Q: A tryptophan on a strand near the target's C terminus sits against the antibody's CDR-H3 loop. The target is a bacterial YwqK family antitoxin, and the binder is an Fv.

The target sequence: MKKVLILIVALSMISCGNNSKEIDLSLLENRSGTFYEKGMDKPFTGKVTAQYPDGQKMLESYWKDGKQEGKQIQYYKDGKPKIEGIFKDGKANGLIKVYDEFGKIIVQEEWRDGVKVKK

The starting Fv: VH: EVQLLESGGGLVQPGGSLRLSCAASGFTDSDFDMSWVRQAPGKGLEWVSSIDFLFGSTYYADSVKGRFTISRDNSKNTLYLQMNSLRAEDTAVYYCARTYFFMGVDFYFIDVWGQGTTVTVSS VL: QAVLTQPASLSASPGASASLTCTLRSGLSVDGYSIYWYQQKPGSPPQYLLRYFTDSNKQQGSGVPSRFSGSKDASANAGILLISGLQSEDEADYYCMISQNNRGVFGGGTKLTVL

Computed backbone of the complex, before any changes:
């Protein structure tokens, strides 16, 4: 008389939607050129956002290992872009645009690995 | 119309203190990077200090570091320069400036200058 | 040694052209810098004129007449402000600026006299 024990493996399905941490800009801390979340001892990876007092988006930025990585956008209060650029390993690596409050481009520059491309 | 108006200049003895103000109109000054730039009599322009938009981080020329403090009061839309331990070489017209710079890029641009306020440091 | 060197003064006749130079010190290459130009009339603050990096990457300040233009002389390691069709109101001090470490570095300025 032997009872077969069936091992039930319970798969805990925790959401995998945490591809990157999102924090408010007030929690981002510069430590000698590498950025951390306040109270943490590893360089920050994820998304950093900020809002104006009325809830309008002020900043959307992306970070990897404490350095800017990917798209970086600052906004005016009316939702128009102020400054936008593409970064890799903390260095400009793509098009940098700066706008006035009326939407006119005042600076447009192409950068590669932190160096302005002569064009 | 975007305007910057400085005040608080005057005559002061060496070792004295002054606080400069820069009232912004036509825009919110805390939404921009802001700077102070000075011009000694008969001389060229010298960057003095900046405060950034994103972090409120402050930067100073070596000639003023430890003596000057840049700050702003968002409720008054006003930029300040607290100047302590003043020296004769600090005698200048002081301009506040609306500036742009972008973290991670060596970029600096001034699009709007104030009218200037005169600081004279003499015995 | 100064980062940017400008001649102290320059004179030119009405209707002529003036070429103002801004020379970068040894160890810097003008090809890698945007050169910003500011005009300062007596008793007034500076005003932005234009930026020049290349012919395809430049910007005229708002309301600045097209007779103001920028260029570079790579062999002289210099930025150049060209003012054509000189008018009496062009009499002013002219400053060049570059960015270093996210701060403005100015030349000593050139006093332009229109005779």
């Amino acid at each position: 008389m032997k009872k077969v024990l069936i091992l039930i493996v319970a798969l805990s399905m925790i959401s995998c939607g945490n591809n990157s941490k999102e924090i408010d800009l007030s929690l981002l801390e510069n430590r000698s050129g590498t950025f951390y979340e306040k109270g943490m001892d590893k360089p920050f990876t994820g998304k950093v956002t900020a809002q104006y007092p009325d809830g309008q988006k002020m900043l959307e930025s992306y970070w990897k290992d404490g350095k800017q990585e990917g798209k970086q956008i600052q906004y005016y209060k009316d939702g128009k872009p102020k400054i936008e650029g593409i970064f890799k390993d903390g260095k400009a690596n793509g098009l940098i645009k700066v706008y006035d409050e009326f939407g006119k481009i005042i600076v447009q520059e192409e950068w590669r690995d932190g160096v302005k491309v002569k064009k | 119309e975007v305007q910057l108006l400085e005040s608080g200049g005057g005559l002061v003895q060496p070792g004295g203190s002054l606080r400069l103000s820069c009232a912004a109109s036509g825009f919110t000054d805390s939404d921009f990077d802001m700077s102070w730039v000075r011009q000694a009599p008969g001389k060229g322009l010298e960057w003095v200090s900046s405060i950034d938009f994103l972090f409120g981080s402050t930067y100073y020329a070596d000639s003023v570091k430890g003596r000057f403090t840049i700050s702003r009061d968002n409720s008054k839309n006003t930029l300040y320069l607290q100047m302590n331990s003043l020296r004769a070489e600090d005698t200048a017209v002081y301009y506040c400036a609306r500036t742009y710079f972008f973290m991670g890029v060596d970029f600096y641009f001034i699009d709007v200058w104030g009218q200037g306020t005169t600081v004279t440091v003499s015995s | 040694q100064a980062v940017l060197t400008q001649p102290a003064s320059l004179s030119a006749s009405p209707g002529a052209s003036a070429s103002l130079t801004c020379t970068l010190r040894s160890g810097l290459s003008v090809d890698g810098y945007s050169i910003y130009w500011y005009q300062q009339k007596p008793g007034s603050p500076p005003q932005y004129l234009l930026r020049y990096f290349t012919d395809s990457n430049k910007q005229q300040g708002s309301g600045v007449p097209s007779r103001f233009s920028g260029s570079k002389d790579a062999s002289a390691n210099a930025g150049i402000l060209l003012i054509s069709g000189l008018q009496s109101e062009d009499e002013a001090d002219y400053y060049c600026m570059i960015s270093q470490n996210n701060r403005g570095v100015f030349g000593g300025g050139t006093k332009l006299t229109v005779l």

How are its variants compared?

A: Each is built on the best design so far, the reference, and ranked against it. All structures and outcomes are computed predictions about the interface, not measurements. Numbering is sequential along each chain. Binder residues carry VH or VL, and residues without a chain label are the target's.

Q: What happens with VH F32L, VH D106L and VL D31W together?

A: Predicted affinity is much lower, so the start remains the reference. In CDR-H1, VH F32 rests against target Y76 and E101, while leucine finds no steady partner. VH L106 in CDR-H3 sits more firmly on W111, that tryptophan, but VH V105 loses it. VL W31 in CDR-L1 meets K118 as the aspartate does. Packing on Q74 and V98 also thins, and this variant cannot divide the blame among its mutations.

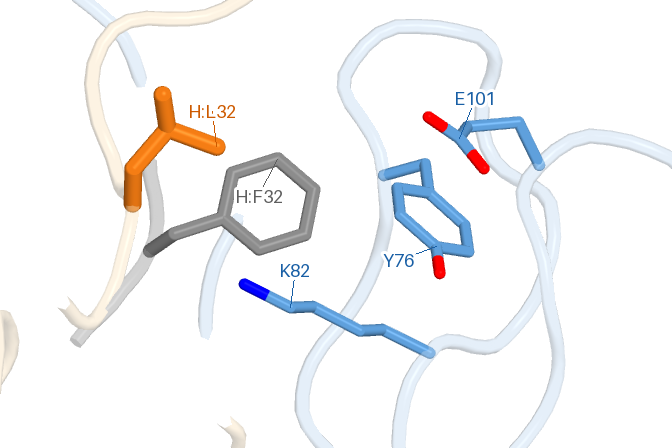
VH F32L is shown with the old side chain gray, the new one orange, and target Y76, K82 and E101 blue. Throughout, dashed lines are the polar contacts of just the one model drawn; the text follows the consensus of the predictions, so the two can differ.

Q: How does VL F53L fare?

A: Predicted affinity is about the same, and the mutation is not kept. This CDR-L2 phenylalanine lies along K116, V117 and K118 in the target's tail. Leucine reaches only K116, which suggests that a smaller nonpolar contact suffices.

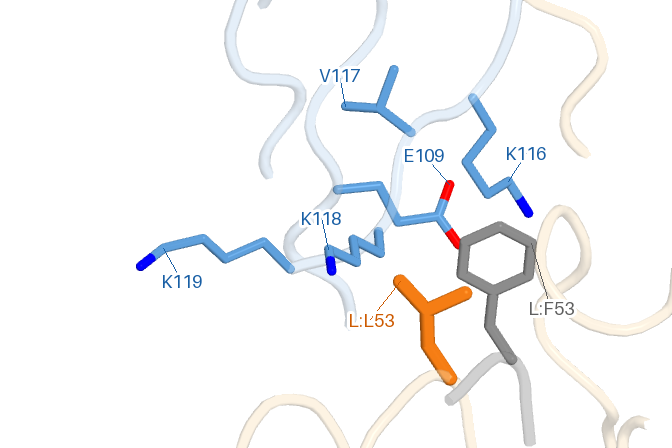
VL F53L is shown with target K116, V117 and K118.

Q: And VH F101T?

A: The calculation favors it, and it becomes the reference. The CDR-H3 phenylalanine only grazes I83, and threonine only grazes Q74 and I83. Nearby, however, VH M103 gains packing and a backbone hydrogen bond with Q72. The benefit may be indirect, with a smaller side chain letting the loop settle against the target's strands.

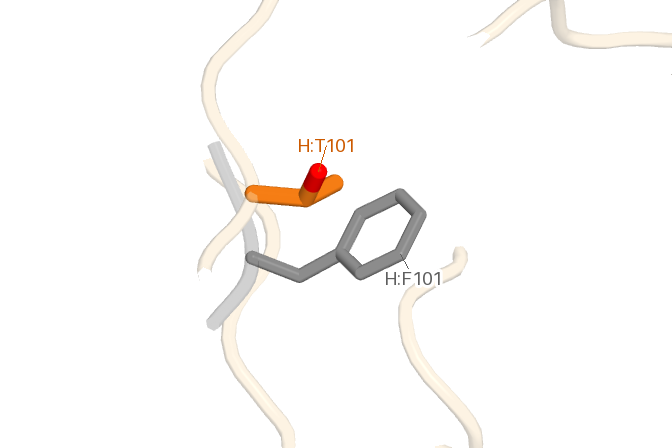
VH F101T is shown with no target residue near enough to draw.

Q: What does VH D31S do?

A: It leaves predicted affinity essentially level, so the reference stands. Both CDR-H1 residues hydrogen-bond to K82 through their backbone, which needs no particular side chain. Serine picks up contact with Y52 while VH F53 loses it, possibly an even trade.

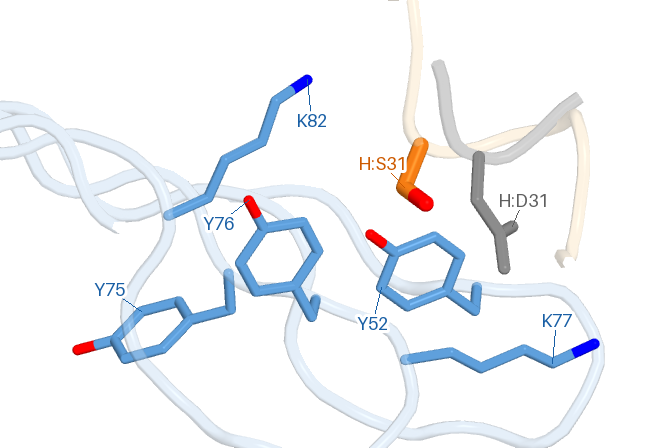
VH D31S is shown with target Y52, Y76, K77 and K82.

Q: What about VL G32D?

A: The calculation has no clear preference, and glycine stays. Glycine has no steady partner at this CDR-L1 position, whereas aspartate forms a salt bridge with K118. VH Y100 gains K82, but VH M103 loses its packing on Q72. Surface salt bridges often yield little, because both charges give up some water to pair.

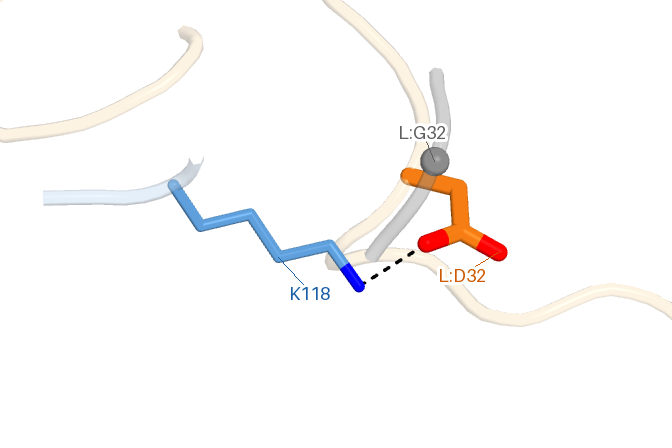
VL G32D is shown with target K118.

Q: How does VH F53W compare?

A: Predicted affinity is lower, and the variant is set aside. In CDR-H2, tryptophan meets Y52, M58 and Q74 just as phenylalanine does, but neighboring VH L54 loses Q74. The larger ring may crowd the loop without reaching anything new.

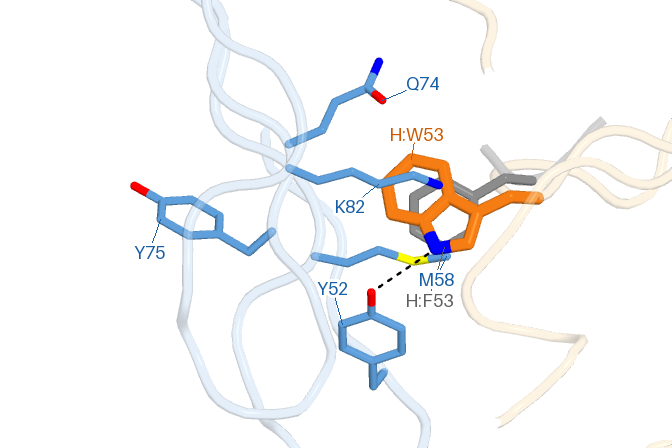
VH F53W is shown with target Y52, M58 and Q74.

Q: What is the result for VL F53N?

A: It is disfavored by the calculation and dropped. The ring's packing against K116 and K118 gives way to glancing contact with K116 and V117. Farther off, VH F102 loses Q74 and VH M103 loses Q72. Since leucine is tolerated, this position seems to need a nonpolar surface against lysine's carbon chain, which asparagine supplies poorly.

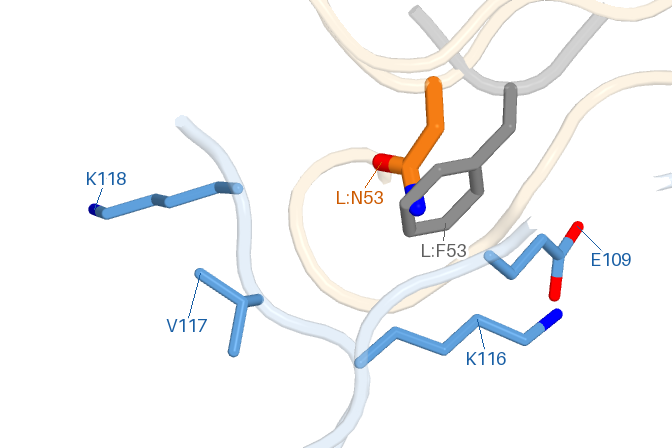
VL F53N is shown with target K116, V117 and K118.

Q: What about combining VH D31S, VH L54I and VL G32D?

A: Predicted affinity is higher, and all three enter the reference. VH S31 keeps the backbone bond to K82 and adds a hydrogen bond to Y52. In CDR-H2, VH I54 retains L25, L59 and Q74 but not M58. VL D32 pairs with K118, while VH F53 and VH Y100 both gain K82. The serine and aspartate are each neutral alone, and the isoleucine is not isolated, so the gain could come from it or from the combination.

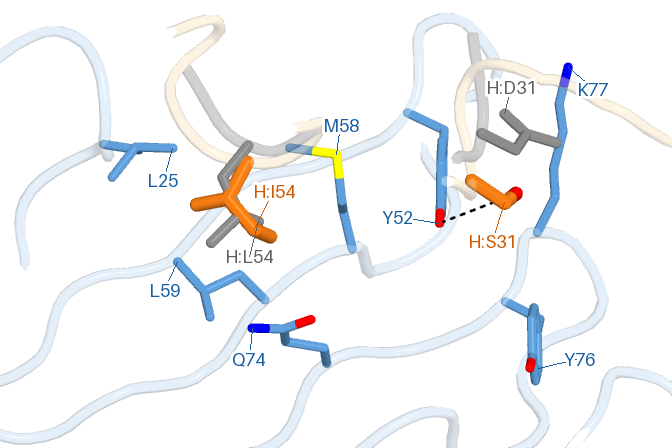
VH L54I and VH D31S are shown with target L25, Y52, M58, L59 and Q74.

Q: How does VH F53L rank?

A: Predicted affinity hardly moves, and phenylalanine stays. Leucine keeps M58 and exchanges Q74 and K82 for Y52, while VH F102 loses Q74. An aliphatic side chain apparently covers this methionine and tyrosine patch adequately.

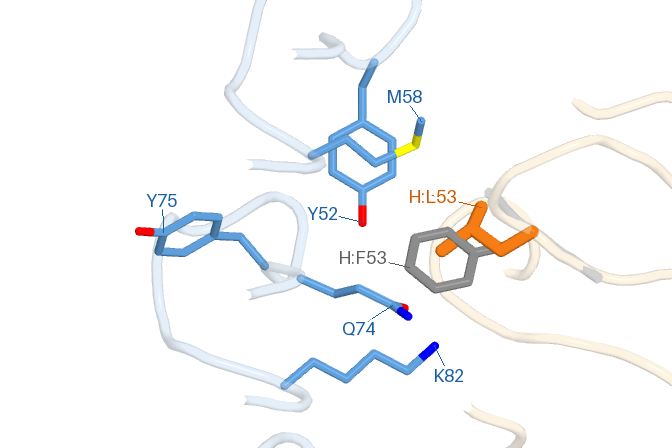
VH F53L is shown with target Y52, M58, Q74 and K82.

Q: And VH F32L with VL D31P and VL S56R?

A: The calculation disfavors the set, so none is kept. VH L32 loses the ring's contact with Y76 and only brushes K82. VL P31 has a looser hold on K118 than aspartate, and VL R56 in CDR-L2 lacks serine's hydrogen bond to the K119 backbone. New contacts, including a salt bridge from VL R51 to E109, evidently do not compensate. Each mutation gives something up, so none can be singled out.

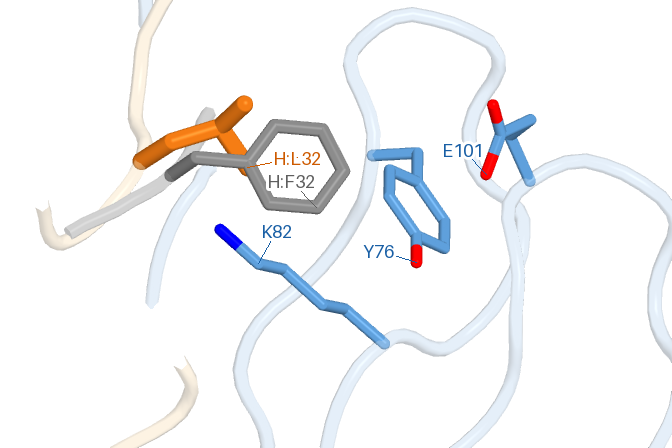
VH F32L is shown with target Y76, K82 and E101.

Q: What does VH F53Y change?

A: Predicted affinity is much the same, leaving the reference in place. Tyrosine keeps M58 and K82, adds Y52, and hydrogen-bonds to Q74 where phenylalanine simply rests on it. The new bond may only repay the cost of taking a hydroxyl out of water.

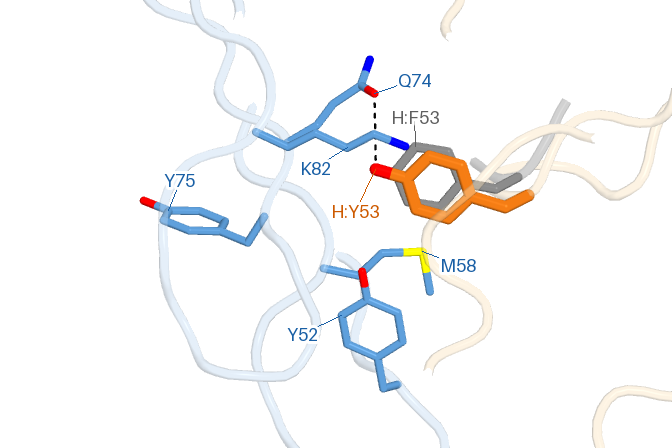
VH F53Y is shown with target Y52, M58, Q74 and K82.

Q: How about VH S31N?

A: Predicted affinity is lower, so serine stays. Asparagine preserves the backbone bond to K82 but touches Y52 without hydrogen-bonding to it. The bonds from VL S56 to K119 and VL N57 to E109 also disappear. Serine's hydroxyl may suit Y52 better in this background, though the distant losses could matter too.

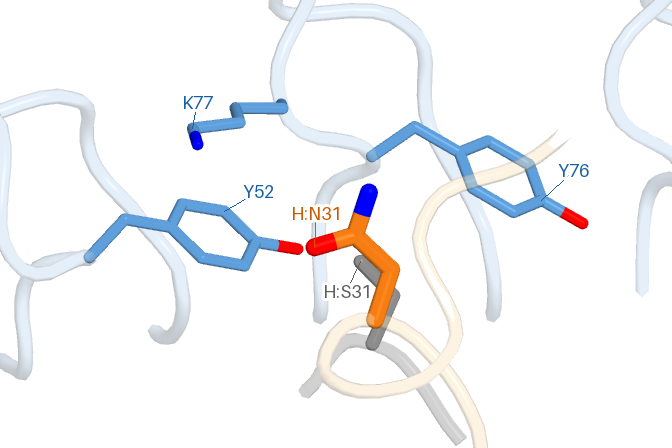
VH S31N is shown with target Y52, Y76 and K77.

Q: What happens with VH Y100L?

A: The calculation disfavors it, and tyrosine is retained. This CDR-H3 ring spans K82, V98 and I106 on the target's strands, all of which leucine merely skims. VH F53 also loses K82, and VH I54 and VH F102 lose Q74. Leucine seems too short to cover this surface, despite being hydrophobic.

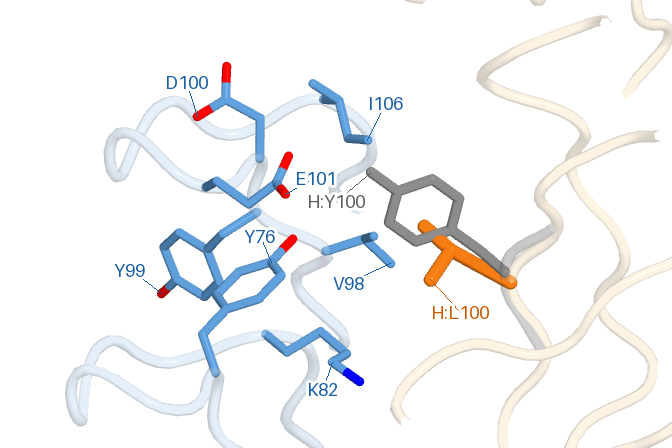
VH Y100L is shown with target K82, V98 and I106.

Q: And VH F55R?

A: Predicted affinity is higher, making this variant the reference. The CDR-H2 phenylalanine leans on L25 in a target helix. Arginine keeps that contact and hydrogen-bonds to the backbone of L25 and L28. Its carbon chain plausibly preserves the packing while its tip reaches carbonyls that a phenyl ring cannot satisfy. VH S31 also gains Y76, and VH F32 gains E101.

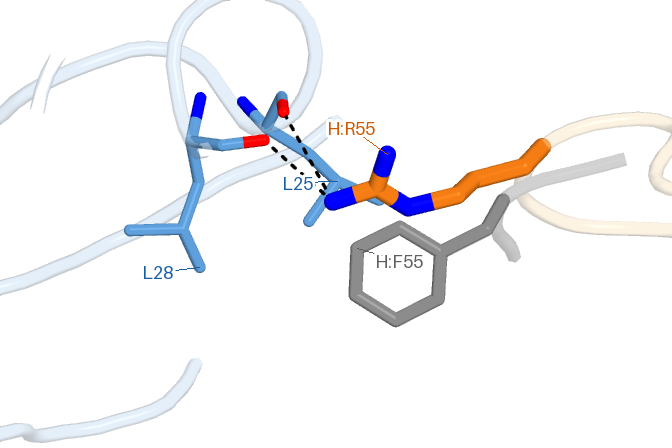
VH F55R is shown with target L25 and L28.

Q: What does VH F32L do alone?

A: It is strongly disfavored by the calculation, and the reference stands. Phenylalanine fits among Y76, K82 and E101, whereas leucine keeps only K82. Adjacent VH S31 also loses Y52, Y76 and K77, suggesting that the ring positions CDR-H1. This mutation may therefore contribute to the lower predicted affinity of both combinations containing it, although their backgrounds differ.

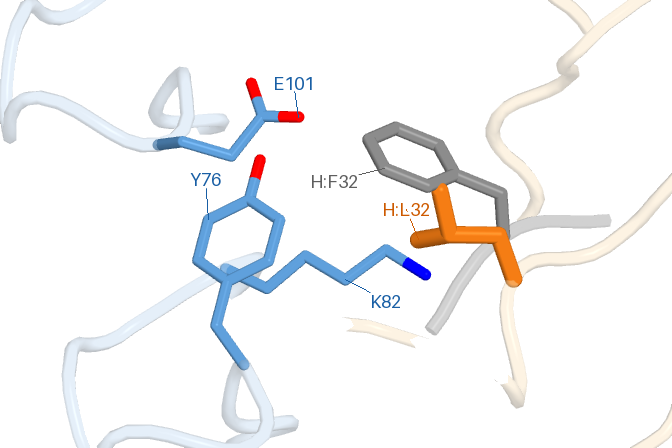
VH F32L is shown with target Y76, K82 and E101.

Q: Which design ranks highest overall?

A: The variant carrying VH D31S, VH L54I, VH F55R, VH F101T and VL G32D. Its predicted affinity is much higher than the start's, and its interface is modelled with confidence.

Its sequence: VH: EVQLLESGGGLVQPGGSLRLSCAASGFTDSSFDMSWVRQAPGKGLEWVSSIDFIRGSTYYADSVKGRFTISRDNSKNTLYLQMNSLRAEDTAVYYCARTYTFMGVDFYFIDVWGQGTTVTVSS VL: QAVLTQPASLSASPGASASLTCTLRSGLSVDDYSIYWYQQKPGSPPQYLLRYFTDSNKQQGSGVPSRFSGSKDASANAGILLISGLQSEDEADYYCMISQNNRGVFGGGTKLTVL

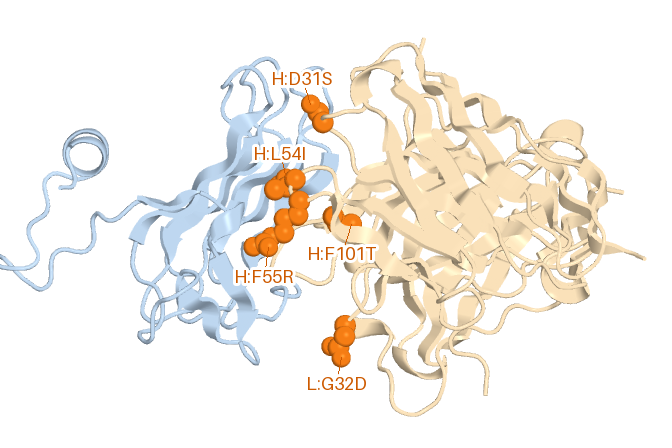
The whole final complex is shown with the target pale blue, the binder pale orange, and side chains that differ from the start as orange spheres.

Q: So what does this target want from a binder?

A: The predictions favor aromatic rings at VH 32, against Y76, K82 and E101, and at VH 100, across K82, V98 and I106. VH F102, VH V105, VH F107 and VH F109 cover more of the largely hydrophobic strand surface, and VH R98 pairs with E101, though no variant tests these positions.

Around that core, the calculation prefers arginine at VH 55 to reach the target's backbone, and threonine over phenylalanine at VH 101. It favors VH S31, VH I54 and VL D32 as a group. VH 53 accepts phenylalanine, leucine or tyrosine, and VL 53 accepts phenylalanine or leucine.

The predictions argue against leucine at VH 32 or VH 100, tryptophan at VH 53, and asparagine at VH 31 or VL 53.